User: Which surface of the target, a bacterial YchJ-like middle NTF2-like domain-containing protein, does this nanobody cover?

Target: MTKIKCILEVDMKLCYCHSDKPFESCCEVYLSDSAIPVTAEQLMRSRYTAYAVHDVDYIMQTTHPATRKHYDPRSIKAWAESSIWQKLEVIGTRKGSASDTVGFVEFKAYYFDSVQQPQLHHEYSTFKKVDGTWFFVEGRVL

Starting nanobody: EVQLVESGGGVVQPGGSLRLSCVASRIDISKRRMAWYRQTPGNQRDWLATIFKSGVANYADSVKGRFTVSRDNAKNTVYLQMNSLRPEDTALYYCRDYYHGYWGQGTLVTVSS

A model of the two together, with the target as the first chain:
């Protein structure tokens, strides 16, 4: 690594969610709670990034209270940590704007599993706004 | 076992102020989103405020401008400063952690002449 390359990487690390924005101005602000997602897609991208950086607390705290009991933080941790997350592709959204209370995001997450085999997680996720804040409700694996 | 213990409730006249505390044990609130709710008899718990890890806060319209939520991570404690209290603020007040969804036991606030 050259001195210039290291400096540029510190200044310009792109977000894990593949938005092509700097991490510091994309998902990092959501993971730190410096800003709170105002759309379902923003939340979905931040949750993908949380898997990539192994932030299980963020994943659990952004899961809807009514469905949270169905998600085991140990299982989430195991999947996040055993996977090498490669790419997120947002296929589409339905509703989920700042003025909506329900939103849907379809996405593909590409990763290598624990035996380094390429995997694809294709999901249609439901989100709801509760008490002014977006939450993940459930996902249908496609 | 996670515990959330609310305190600071009491009897106060309309227009008065109270400061509630929620002390947490066996969780580190510096990594948690925390919230305040209240409940009157026969009703569901009403959300009042959420405080995020950063200290950013959201408020229900019914209390915005009168109530302020804050945190002291060193004391593992969340606060609710309640000003300009009204008789309709009379309720049992609870704090909640969003990771596990635990509730405290509540502290009673009575606003009356």

Model: It covers an acidic loop around the target's Asp33, a helical stretch from Asp57 to Gln61, and a loop bearing Asp131. Numbering is sequential along each chain, not by an antibody scheme. All structures and binding effects here are computed, not measured.

User: What does Arg32Ser/Lys53Gly/Tyr99Pro do to the nanobody?

Model: Predicted affinity falls sharply, and no reliable pose emerges. The mutations remove Arg32's salt bridge from CDR1 to target Asp57, Lys53's hydrogen bond from CDR2 to the target's Leu31 backbone, and Tyr99's packing from CDR3 against the helix. Any of these losses could matter. The starting design remains the current lead.

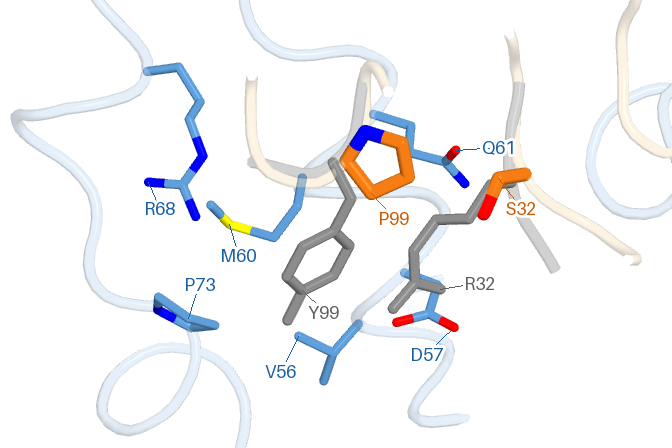
Tyr99Pro and Arg32Ser overlaid on the starting pose near target Asp57, Met60 and Gln61, with old side chains gray, new ones orange and target residues blue. Dashes in these pictures mark polar contacts in a single prediction; only those that persist from model to model count as bonds in the text.

User: And Lys31Arg/Tyr98Gln?

Model: Predicted affinity rises. In CDR1, Lys31 offers a backbone hydrogen bond to target Gln61, whereas Arg31 forms a salt bridge with target Asp57. In CDR3, Gln98 gives up tyrosine's packing on Gln61 and only grazes the target. Tyr99 shifts from target Asp57 toward Arg68, and the binder's Arg33 and Lys53 each lose a hydrogen bond. The new charge pair may outweigh these losses, though neither mutation is isolated. This becomes the current lead.

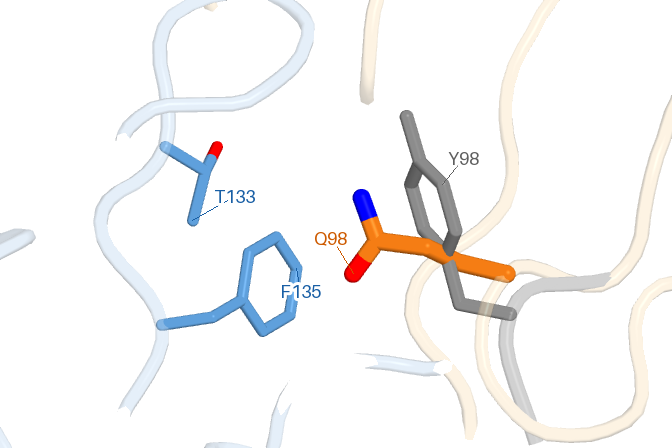
Tyr98Gln near target Thr133 and Phe135, with the old binder overlaid on the new pose.

User: What about Lys53Arg/His100Glu?

Model: Predicted affinity holds about level, so neither is kept. Arg53 retains lysine's contacts with target Asp33, adds a salt bridge to it, and hydrogen-bonds to the target's Leu31 backbone. In CDR3, Glu100 merely brushes target Arg68, as histidine does. The contacts don't explain why the added bonds bring no gain.

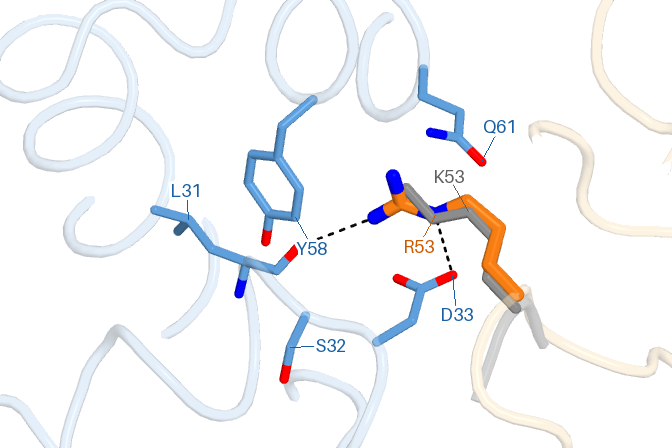
Lys53Arg beside target Leu31, Ser32 and Asp33.

User: And Lys53Arg/Gln98Leu/His100Glu?

Model: This mutant raises predicted affinity and becomes the current lead. Arg53 and Glu100 behave as before, so leucine makes the difference in this background. Unlike the loosely placed glutamine, Leu98 makes a backbone hydrogen bond to target Arg68. The binder's Arg33 regains its backbone bond to target Gln61, while Tyr99 stops packing on Arg68. Since the gained bonds involve backbone, leucine may help by positioning the loop.

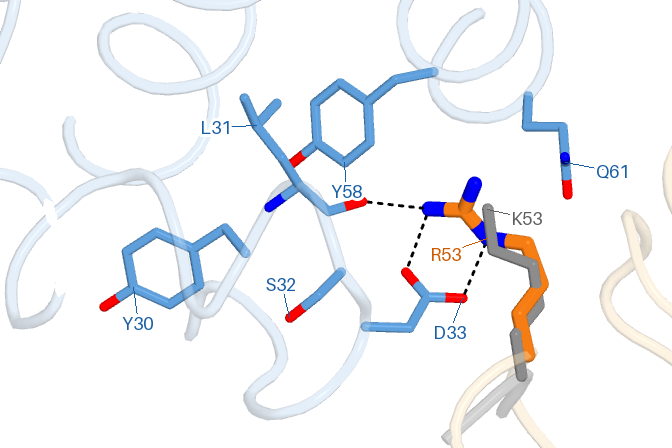
Lys53Arg among target Tyr30, Leu31, Asp33 and Tyr58.

User: How does Leu98Met/Tyr99Thr fare?

Model: Predicted affinity drops steeply, with no dependable pose. In the current lead, Tyr99 lies against target Met60 and Gln61, and both CDR3 residues make backbone bonds to target Arg68. Threonine is probably too short to replace the ring, and flexible methionine may seat the loop differently. Both are discarded.

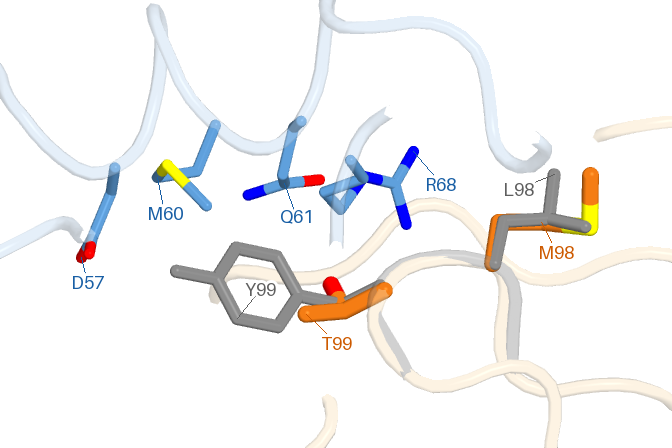
Tyr99Thr and Leu98Met overlaid on the lead's pose near target Met60, Gln61 and Arg68.

User: What happens with Arg31Glu/Arg53Asp/Ser54Gln?

Model: There is a large fall in predicted affinity, and the placement becomes uncertain. Acids replace the arginines paired with target Asp57 and Asp33, probably turning attraction into repulsion. Glutamine may also be too long to copy Ser54's hydrogen bond from CDR2 to the Asp33 backbone. The current lead stays.

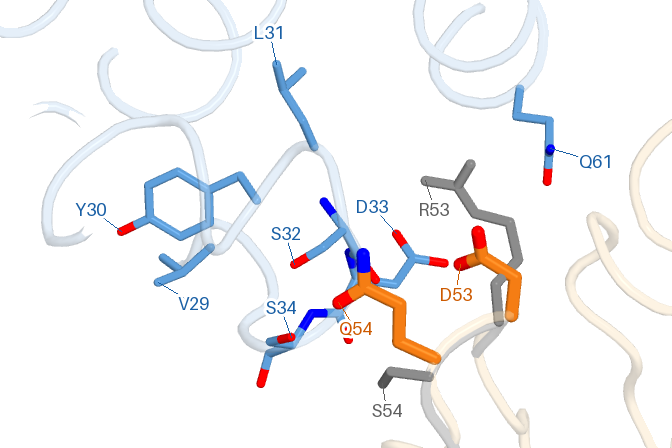
Arg53Asp and Ser54Gln overlaid on the lead's pose beside target Leu31, Asp33 and Ser34.

User: And Phe52Asn/Leu98Glu/Tyr99Gln?

Model: Predicted affinity falls far below the current lead's, without a trustworthy pose. Phe52 in CDR2 packs on target Asp33 and Ile36, and Tyr99 on the helix. Smaller polar side chains likely cover both patches poorly, though the charge added at 98 could contribute.

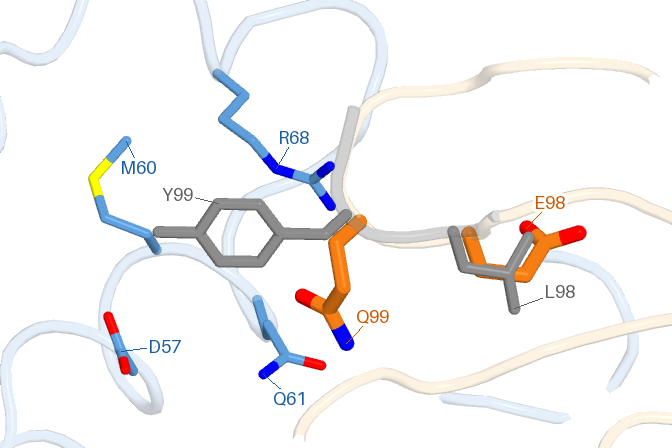
Tyr99Gln and Leu98Glu overlaid on the lead's pose near target Met60, Gln61 and Arg68.

User: What about Ser54Ile/Leu98Glu?

Model: Predicted affinity plunges, and the binder cannot be placed reliably. Isoleucine lacks the hydroxyl that bonds to the target's Asp33 backbone and may crowd that loop. Glu98 could disturb the backbone bond to target Arg68, despite their opposite charges. Neither is kept.

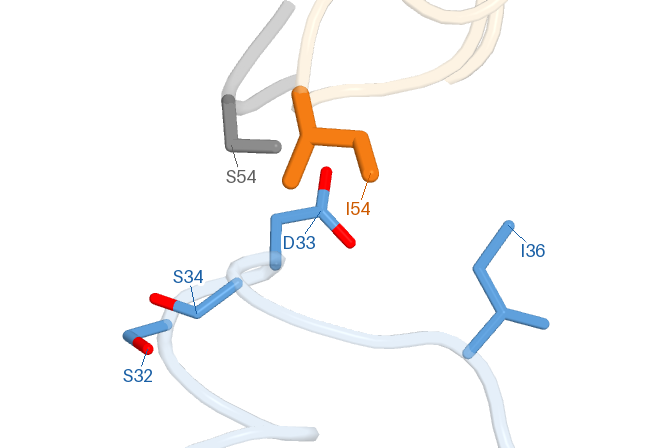
Ser54Ile beside target Ser32, Asp33 and Ser34.

User: And Arg31Gly/Val56Tyr?

Model: Predicted affinity falls, so the current lead stands. Gly31 loses the salt bridge to target Asp57 and the backbone bond to Gln61, and the binder's Arg33 loses its Gln61 bond too. In CDR2, Tyr56 keeps valine's packing on target Ser34 and reaches Ile36. The CDR1 losses plausibly outweigh that extra contact.

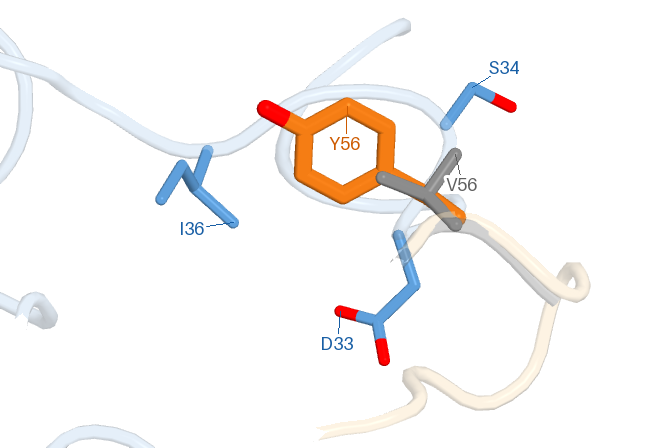
Val56Tyr near target Ser34 and Ile36.

User: What does Arg32Met/Tyr99Trp do?

Model: It lowers predicted affinity greatly and is set aside. Arg32 only skims target Gln61 in the current lead, as does methionine. Trp99 keeps tyrosine's packing on target Met60 and Gln61 and its backbone bond to Arg68. The binder's Arg33 loses its bond to Gln61, but the contacts hardly explain so large a fall.

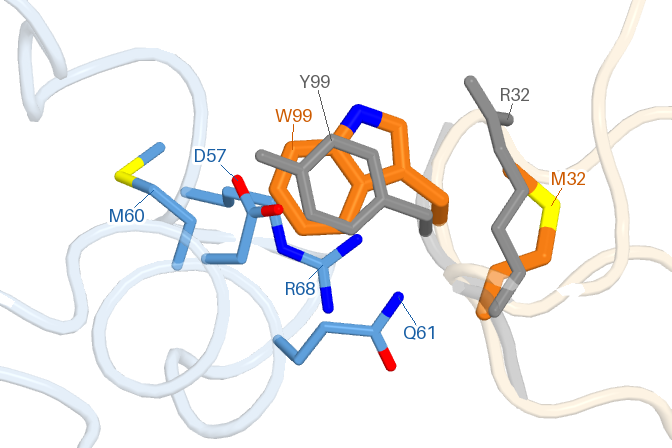
Tyr99Trp and Arg32Met near target Asp57, Met60 and Gln61.

User: And Arg53Lys/Leu98Gly?

Model: Predicted affinity falls heavily, and no convincing pose forms. Lysine may give up arginine's salt bridge to target Asp33, but earlier designs dock with it. Suspicion therefore rests more on glycine, which could loosen the backbone facing target Arg68. The current lead is unchanged.

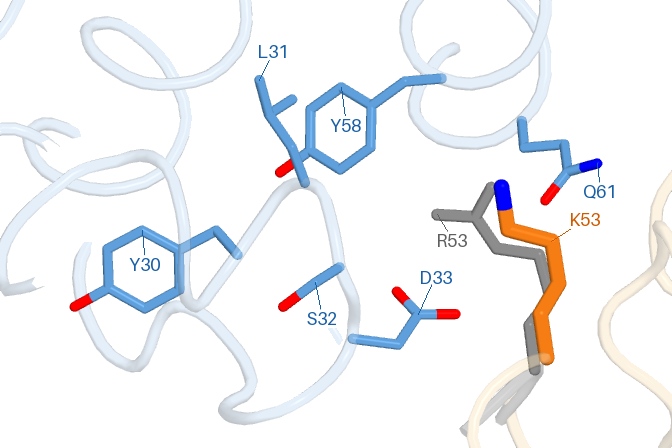
Arg53Lys beside target Leu31, Asp33 and Tyr58.

User: How about Arg53Lys/Leu98Lys/Glu100His?

Model: A steep fall in predicted affinity rules it out, and its pose is unresolved. Lys53 and His100 both belong to an earlier lead, from which this mutant differs only by lysine instead of glutamine at 98. That implicates Lys98, whose positive charge may be repelled by target Arg68.

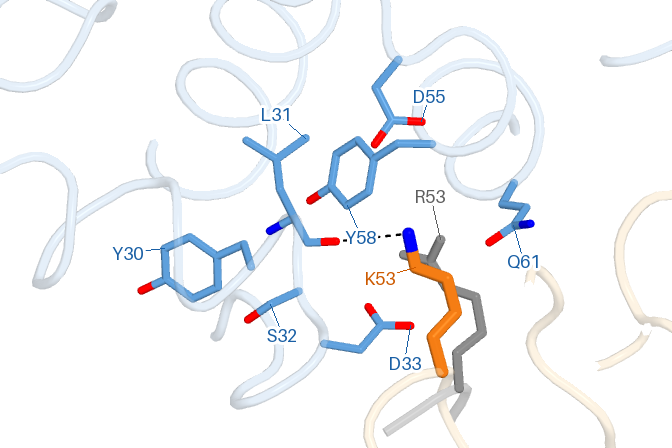
Arg53Lys among target Leu31, Asp33 and Asp55.

User: What about Arg33Pro/Ser54Asn?

Model: Predicted affinity drops a long way, with no credible docking. The binder's Arg33 links CDR1 to both the target's loop and its helix, through a salt bridge to Asp33 and a backbone bond to Gln61. Proline has no charge and constrains the backbone, while asparagine may not fit serine's place against Asp33. Both are dropped.

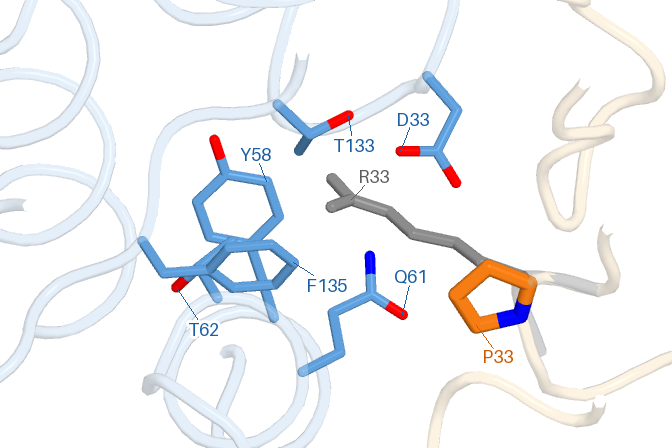
Arg33Pro near target Asp33, Tyr58 and Gln61.

User: And Ser54Thr/Leu98Val/Tyr99Asn?

Model: Predicted affinity ends up far below the current lead's, and the pose is uncertain. Thr54 keeps a hydroxyl for the target's Asp33 backbone and Val98 stays hydrophobic, but both branch close to the main chain, which may alter their fit. Asn99 removes the ring lying on target Met60 and Gln61. The effects cannot be separated.

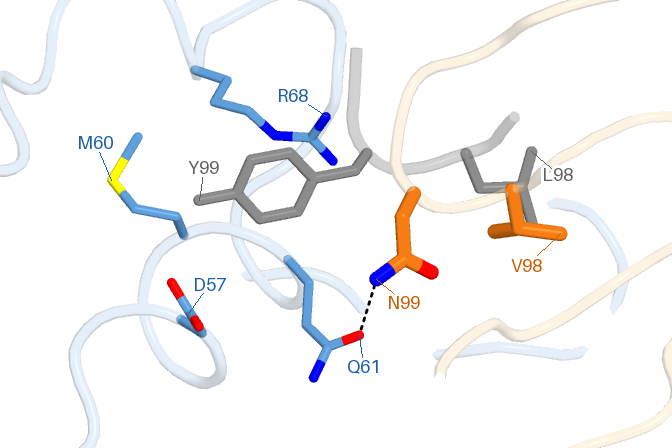
Tyr99Asn and Leu98Val overlaid on the lead's pose near target Met60, Gln61 and Arg68.

User: What does Phe52Tyr/Val56Ile do?

Model: Predicted affinity rises, making this the current lead. Tyr52 preserves the ring's packing on target Asp33 and Ile36 and adds a hydrogen bond to target Thr133. Ile56 trades valine's contact with target Ser34 for the nonpolar Ala35 and Ile36. Either mutation could account for the gain, which comes despite Arg31 losing its backbone bond to target Gln61.

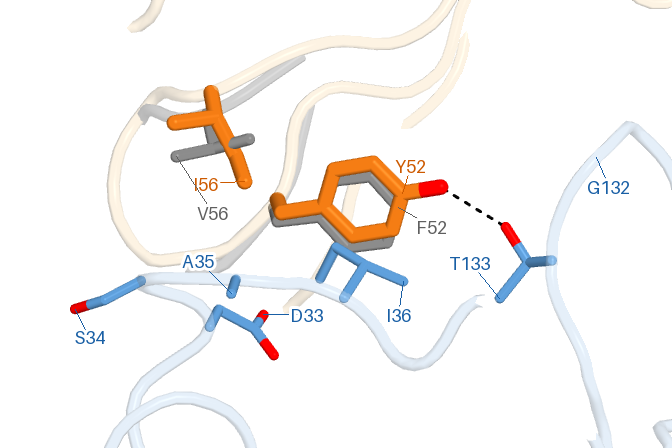
Phe52Tyr and Val56Ile near target Ala35, Ile36 and Thr133.

User: Which design is best overall?

Model: That one, which carries Lys31Arg/Phe52Tyr/Lys53Arg/Val56Ile/Tyr98Leu/His100Glu. Its predicted affinity is far above the starting design's, and its interface is modelled with confidence.

Final nanobody: EVQLVESGGGVVQPGGSLRLSCVASRIDISRRRMAWYRQTPGNQRDWLATIYRSGIANYADSVKGRFTVSRDNAKNTVYLQMNSLRPEDTALYYCRDLYEGYWGQGTLVTVSS

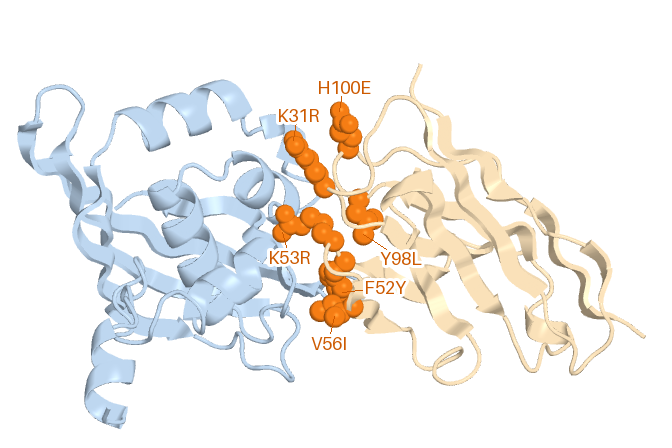
The final complex, with the target pale blue, the binder pale orange and side chains that differ from the start as orange spheres.

User: So what does this target want from a binder?

Model: The predictions favor surrounding target Asp33 with arginines at binder positions 33 and 53 and a small hydrogen-bonding serine at 54. Beside them, they favor tyrosine at 52, reaching target Thr133, and a hydrophobic residue at 56 against Ala35 and Ile36. The framework's Tyr37 and Trp47 meet target Asp131.

On the helical side, they favor Leu98 and Tyr99, whose backbones bond to target Arg68 while the tyrosine covers Asp57, Met60 and Gln61. Arg31 pairs with target Asp57 in earlier leads, though it is not among the final design's main contacts.

They disfavor lysine at 98. With less certainty, because the mutations come in groups, they also disfavor acids facing the target's aspartates, proline at 33, larger residues at 54, and replacing Tyr99, even with another aromatic.